# A nanobody against an Escherichia coli site-specific integrase

The starting design is a 120-residue nanobody with no reliably modelled position on its target, a site-specific integrase from Escherichia coli (the sequence shown may be a single domain). All structures and binding effects described here come from computation, not experiment.

Target: MCAPNTIDTYARGVNDWLAFCHSVALTAAVAGRDTVALYVRSLHTGRQLAAATIRHRLTVVRLYNDWLCEEGIRERNPVRRGVWKTEGKEKLV

Starting nanobody: DVQLVESGGGLVQPGGSLRLSCAASGDNFRIIFWGWYRQAPGKQRELVATILARYLQDYADSVKGRFTISRDNAKNTVYLQMNSLRPEDTAVYYCNALILRSGVWVPLYWGQGTLVTVSS

Folding the sequences together gives this model.
Amino acid sequence: MCAPNTIDTYARGVNDWLAFCHSVALTAAVAGRDTVALYVRSLHTGRQLAAATIRHRLTVVRLYNDWLCEEGIRERNPVRRGVWKTEGKEKLV
Amino acid sequence: DVQLVESGGGLVQPGGSLRLSCAASGDNFRIIFWGWYRQAPGKQRELVATILARYLQDYADSVKGRFTISRDNAKNTVYLQMNSLRPEDTAVYYCNALILRSGVWVPLYWGQGTLVTVSS
């Protein structure tokens, strides 16, 4: 069922991110750019997820942090809103 | 328990407008994310518009500039303002939501939907 996949994947992705923050003794409200980088590394190197899956997880983490900012829980989103470099390499870590 | 109810569909001529509503009922939750979806006869359900928090909207390319998603947090209601309607917008429209309840993000799924028919 294609339509429910969007909110299911958001819920799974947010909960996965929250679990990662907990595993490094941080709350998601204070997790910074370095924590996001560690998370991406854990997905790539530790869990060997495909690049497309990792990009989706980053999108979910970014949306979650946009929500935290909108709610006034934190002031800054730690996930970069960047354009991929023209050299064709993605900096995951 | 939280339930979602869609309403506001009807028959309109091409170029017309409709406003759809989706209301959530229940206790002890906050709505984080709303989504509007549609399903035309013989087709798969497709995403139409989303709103995260108050102002973070996104739209399918086919509806950009014509549809507007908005929410009223006091009424736990999301709206889809549909302008410049076309026959290809004919579908049953559904909402879903992502809520915060007891510290976790919980998905909520649609009711029966609301039919929009755009025809001469």

Residues are numbered sequentially along each chain, not by an antibody scheme. Every mutation is in the nanobody, and each variant is compared with the baseline, the best design up to that point.

## The three binding loops

Arg30Tyr in CDR1 with Leu98Tyr in CDR3 is predicted to diminish binding. Both mutations introduce an aromatic ring, but the nanobody has no dependable pose before or after, so contacts cannot explain the loss.

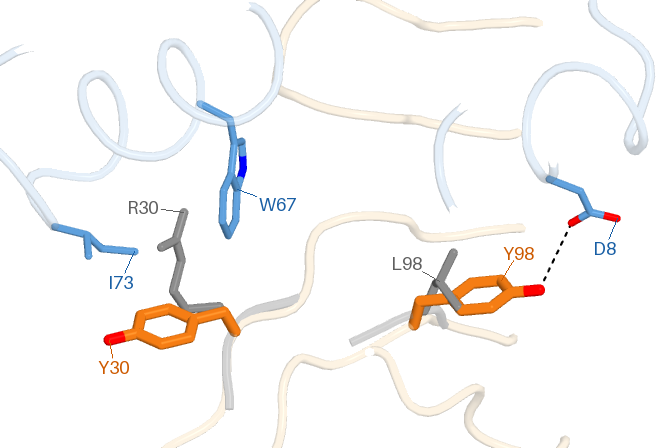
Leu98Tyr and Arg30Tyr near target Asp8, Trp67 and Ile73, with the old binder laid onto the new pose, old side chains gray, new ones orange and target residues blue. These views use one predicted model apiece and draw its polar contacts as dashes; a bond that most other predictions lack is treated as absent in the text.

Leu52Met in CDR2 with Leu98Phe in CDR3 underperforms in silico. One leucine becomes more flexible and the other bulkier, and the placement stays uncertain.

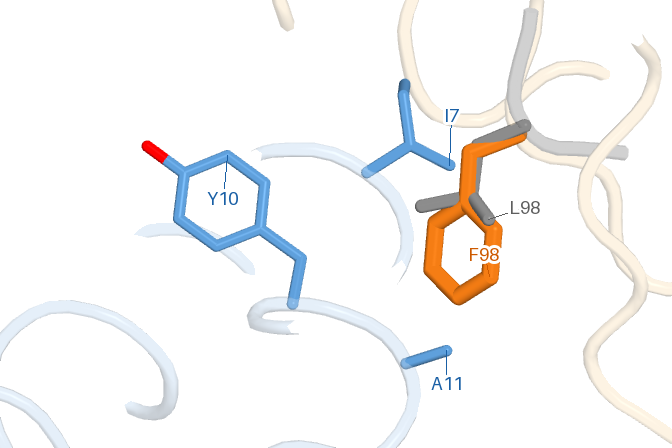
Leu98Phe beside target Ile7, Tyr10 and Ala11.

With Arg30Lys in CDR1 and Trp105Phe in CDR3, predicted affinity is essentially unchanged. These conservative swaps keep a positive charge and an aromatic ring, and the pose remains unresolved.

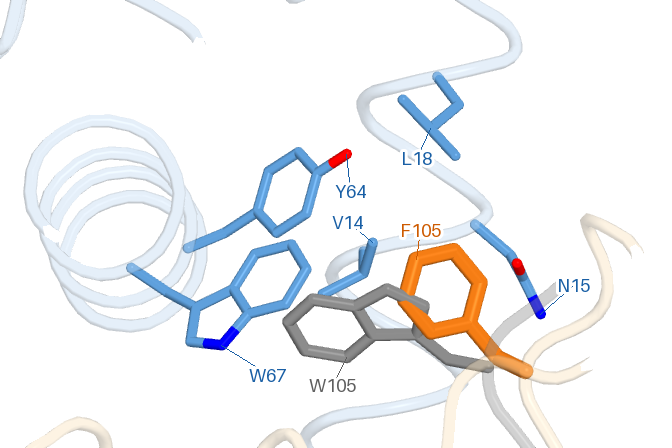
Trp105Phe with target Val14, Asn15, Leu18, Tyr64 and Trp67.

Tyr55Asp in CDR2 and Ala97Arg in CDR3 make predicted binding weaker. Two neutral residues become charged, again with no trustworthy interface to interpret. The starting design is still the baseline.

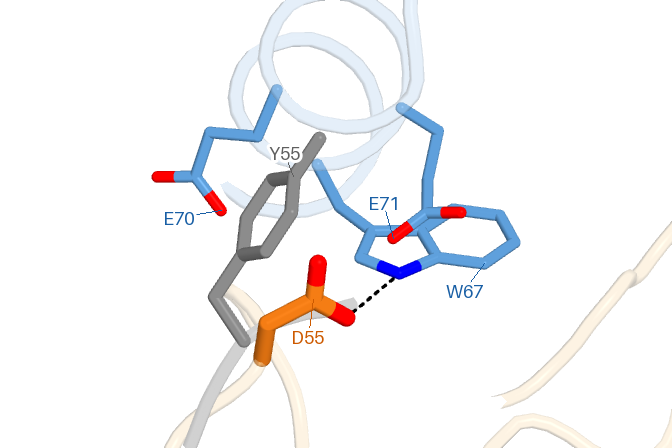
Tyr55Asp near target Trp67, Glu70 and Glu71, with the old binder laid onto the new pose.

Phe33Met in CDR1, Leu56His in CDR2 and Leu108Val in CDR3 are together predicted to boost binding greatly. A defined pose now appears. Met33 lies against target Thr6, Ile7 and Tyr10, while His56 rests on target Leu63 and hydrogen-bonds to Asp66. Val108 makes no consistent contact. A flexible methionine may fit this surface more easily than a rigid ring, although no mutation can be credited alone. All three enter the baseline.

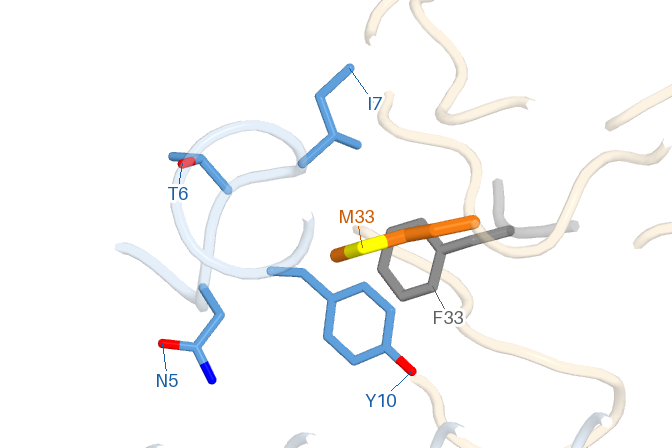
Phe33Met beside target Asn5, Thr6, Ile7 and Tyr10.

## CDR3 and CDR1 on the target helices

With Leu98Met and Gly103Asp, both in CDR3, predicted affinity increases sharply. Leu98 already covers target Ile7, Tyr10 and Ala11, and the longer, unbranched methionine also reaches Val14 on the same helical face. Gly103 only grazes target Leu18, whereas Asp103 rests against Thr27.

Elsewhere, the nanobody's Arg30 gains a hydrogen bond to the backbone of target Glu71 and contact with Ile73, and its Ile31 backbone bonds to target Trp67. Met33 lets go of target Thr6, and Trp105 leaves target Val14 and Tyr64. The gain may therefore reflect a resettling of the whole interface. Both mutations are carried forward.

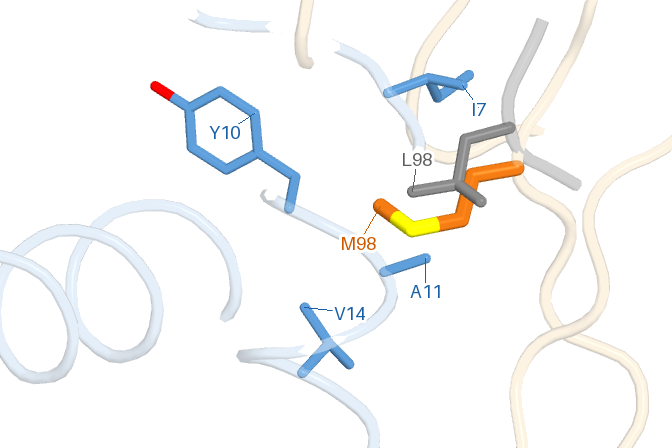
Leu98Met against target Ile7, Tyr10, Ala11 and Val14.

Ile32Val in CDR1, with Trp105Gly and Val106Ala in CDR3, makes predicted binding much weaker. Val32 still touches target Tyr64 and Trp67, but Gly105 merely brushes Asn15 and Leu18, where tryptophan pressed on Asn15. Ala106 keeps the backbone hydrogen bond to target Asn15 and loses valine's contact with Val14. Arg30 also loses its bond to the target Glu71 backbone. Trimming three nonpolar side chains probably buries less surface, which new contacts with target Asp66 and His22 do not offset.

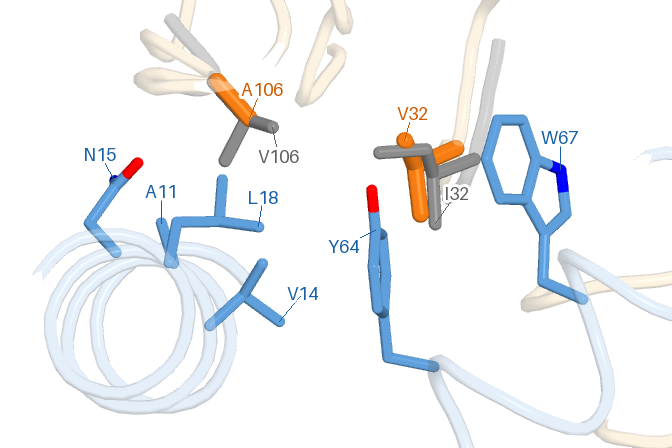
Val106Ala and Ile32Val with target Val14, Asn15, Tyr64 and Trp67.

Thr50Lys in CDR2 with Leu100Asp in CDR3 underperforms the baseline in silico. Lys50 reaches target Asn5 and Tyr10, where threonine hardly met Asn5. Asp100 stays against target Trp67, but a carboxylate is likely a poorer partner than leucine for that largely nonpolar ring. The nanobody's Ala53 loses contact with Trp67, and Arg30 again loses its bond to the target Glu71 backbone.

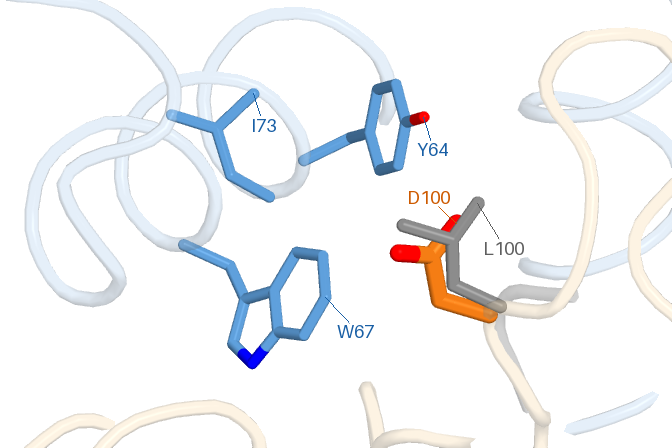
Leu100Asp near target Tyr64, Trp67 and Ile73.

For Ile32Pro in CDR1 with Met98Leu in CDR3, predicted affinity decreases steeply. Pro32 keeps target Trp67 but loses Tyr64, and Leu98 falls short of Val14. Trp105 returns to target Val14 and Tyr64 and also meets Trp67, suggesting that it competes with Met98 for space. Hydrogen bonds from Ile31 to target Trp67 and from framework Tyr37 to the target Ile7 backbone disappear, as does Arg30's contact with target Ile73. Proline may distort CDR1, though its effect cannot be separated from the loss of methionine.

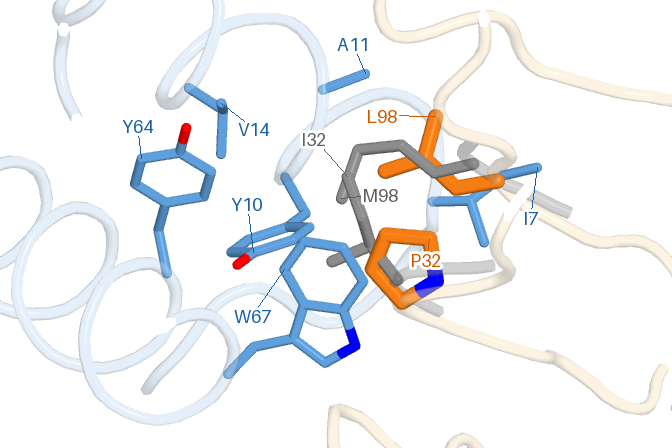
Met98Leu and Ile32Pro with target Ile7, Tyr10, Val14, Tyr64 and Trp67.

## CDR2 and the helix from target Leu63 to Glu71

The CDR2 pair Arg54Ile and Tyr55Lys is predicted to diminish binding. Arg54 lies along target Glu70 and hydrogen-bonds to it through its own backbone, while Tyr55 skims the same residue. Neither replacement holds a contact, despite lysine's complementary charge. Ala53 also leaves target Trp67, and His56 loses its bond to target Asp66. The branched isoleucine may shift the loop away from the helix.

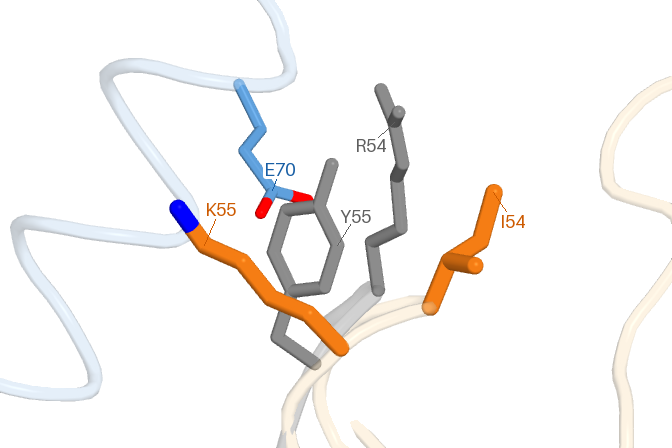
Arg54Ile and Tyr55Lys near target Glu70.

Ile32Val in CDR1 with Thr50Gly in CDR2 gives weaker predicted binding. Val32 retains target Tyr64 and Trp67, and Gly50 gives up only a faint touch on Asn5. More is lost nearby: Leu52 leaves target Tyr10, Ala53 leaves Trp67, and His56 no longer bonds to Asp66, although Val104 gains target His22. The smaller residues may give CDR2 less support.

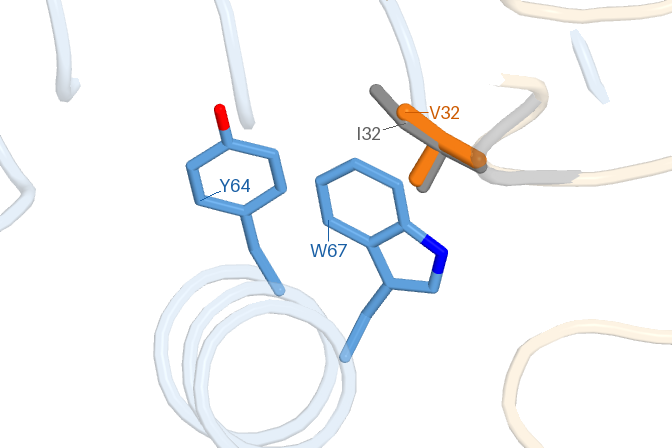
Ile32Val against target Tyr64 and Trp67.

Leu52Phe with Ala53Gly, both in CDR2, outperforms the baseline in silico. Phe52 keeps leucine's contacts with target Tyr10 and Leu63 and adds Tyr64, plausibly filling the aromatic patch between two helices more completely. Gly53 only skims target Trp67 and Glu70, where alanine rested on Trp67, and may let the loop settle closer. Tyr55 now sits firmly on target Glu70. His56 loses its bond to target Asp66, so that bond appears dispensable. This pair joins the baseline.

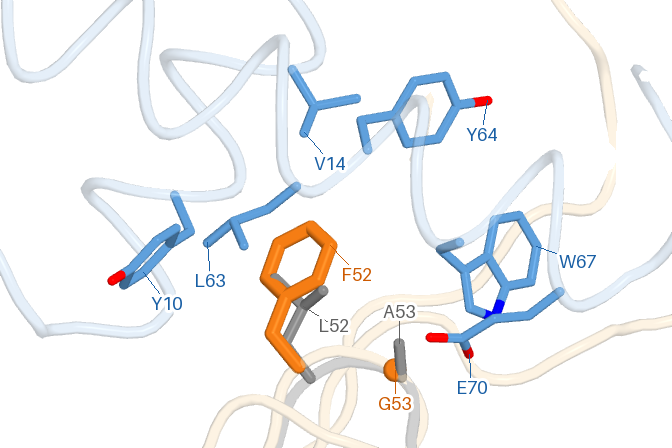
Leu52Phe and Ala53Gly with target Tyr10, Leu63, Tyr64, Trp67 and Glu70.

## Around target Glu70

Gly35Ala in CDR1 with Arg54Asn in CDR2 leaves predicted affinity about level. The new methyl group at 35 reaches target Ile7, which glycine did not. Asn54 preserves the packing and backbone bond to target Glu70 and adds a further hydrogen bond. Extra contacts bring no net gain here, and positive charge at 54 seems unnecessary.

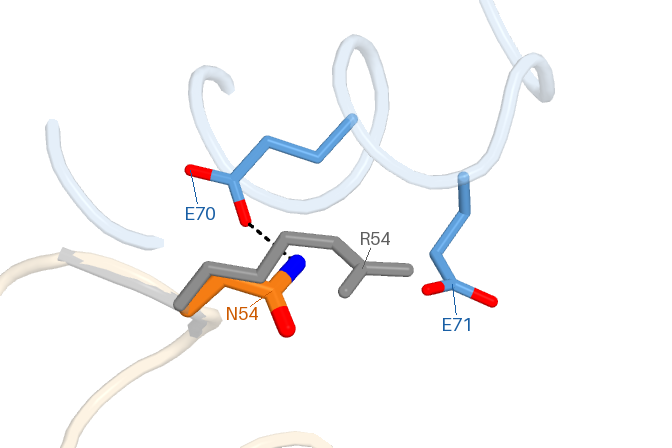
Arg54Asn beside target Glu70 and Glu71.

Ile31Val in CDR1 with Tyr55Glu in CDR2 performs much like the baseline in silico. Val31 keeps the bond to target Trp67, as expected of a backbone interaction. Glu55 makes only glancing contact with target Glu70, so tyrosine's packing there seems to contribute little.

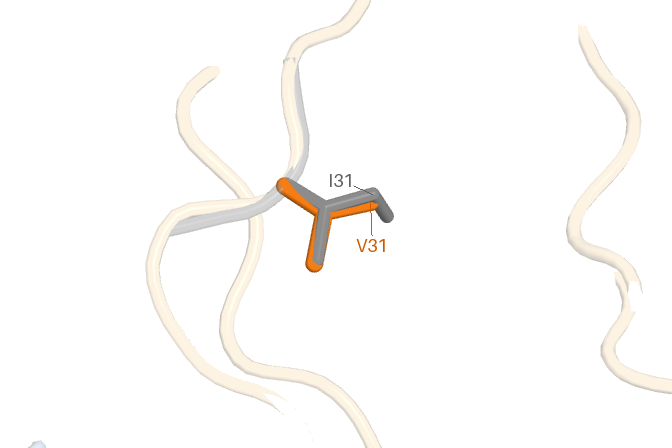
Ile31Val, with no target residue close enough to be drawn.

With Arg54Lys in CDR2 and Val104Pro in CDR3, predicted binding holds steady. Lysine reproduces arginine's contacts with target Glu70, and proline, like valine, just grazes Leu18. Framework Tyr37 gains target Thr6, while Leu47 and Asp58 release target Asn5 and Asp103 leaves target Thr27. These peripheral contacts appear exchangeable.

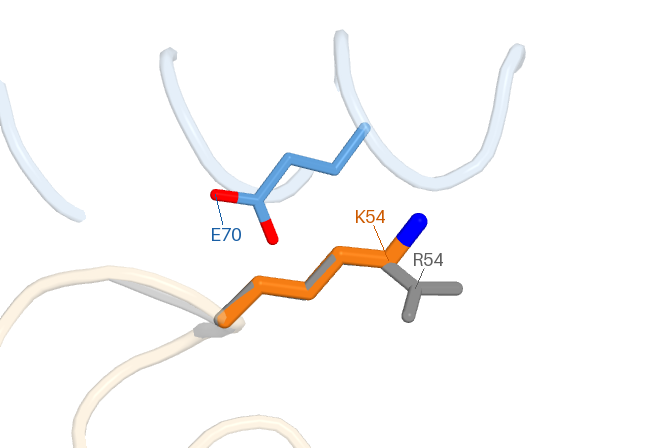
Arg54Lys beside target Glu70.

Gly53Leu and Arg54Asp, both in CDR2, are predicted to diminish binding severely. The light contacts of Gly53 and the hold of Arg54 on target Glu70 give way to a complex with no reliable pose. Leucine may be too large for the space beside target Trp67, and aspartate may be repelled by Glu70 and nearby acidic residues. Either or both could be responsible.

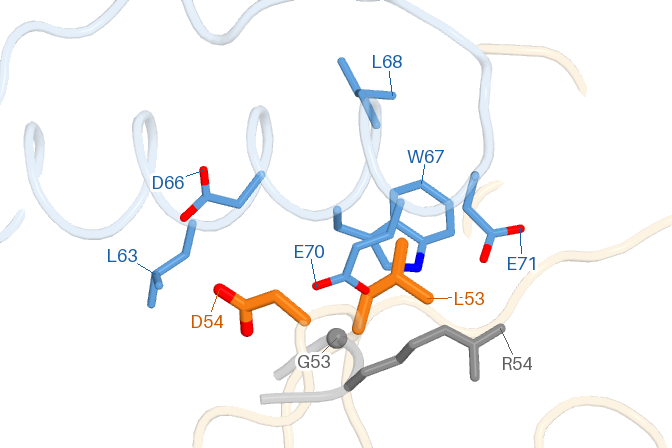
Arg54Asp and Gly53Leu near target Asp66, Trp67, Glu70 and Glu71, with the variant laid onto the earlier design's pose.

## The complete interface

The best design overall carries Phe33Met, Leu52Phe, Ala53Gly, Leu56His, Leu98Met, Gly103Asp and Leu108Val. It has a confidently modelled interface and far stronger predicted binding than the start.

Final nanobody: DVQLVESGGGLVQPGGSLRLSCAASGDNFRIIMWGWYRQAPGKQRELVATIFGRYHQDYADSVKGRFTISRDNAKNTVYLQMNSLRPEDTAVYYCNAMILRSDVWVPVYWGQGTLVTVSS

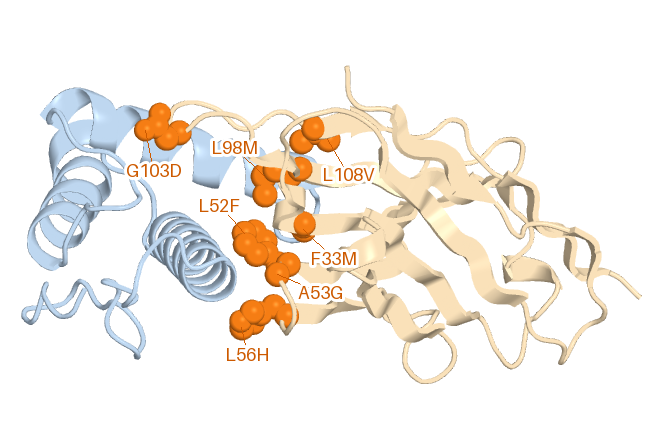
The final complex, with the target pale blue, the nanobody pale orange and side chains that differ from the start as orange spheres.

The predictions favor a binder that covers two neighboring helical faces with nonpolar side chains. On target Ile7, Tyr10, Ala11 and Val14, they favor flexible methionines at nanobody positions 33 and 98, flanked by Val106 and Val108, with Trp105 against target Asn15. On target Leu63, Tyr64 and Trp67, they favor an aromatic ring at 52, isoleucine at 32 and leucine at 100, with His56 resting on target Leu63.

Polar contacts border this core. The nanobody's Arg30 forms a salt bridge and a hydrogen bond with target Glu71, and the backbones of residues 31, 54 and 106 bond to target Trp67, Glu70 and Asn15, respectively. Position 53 is best kept tiny, while 54 accepts arginine, lysine or asparagine.

The predictions disfavor shrinking the nonpolar side chains at 32, 105 and 106, proline at 32, aspartate at 100, bulk at 53, and isoleucine or aspartate at 54. Each of these changes comes alongside other mutations, so the warnings are firmest for the combinations described.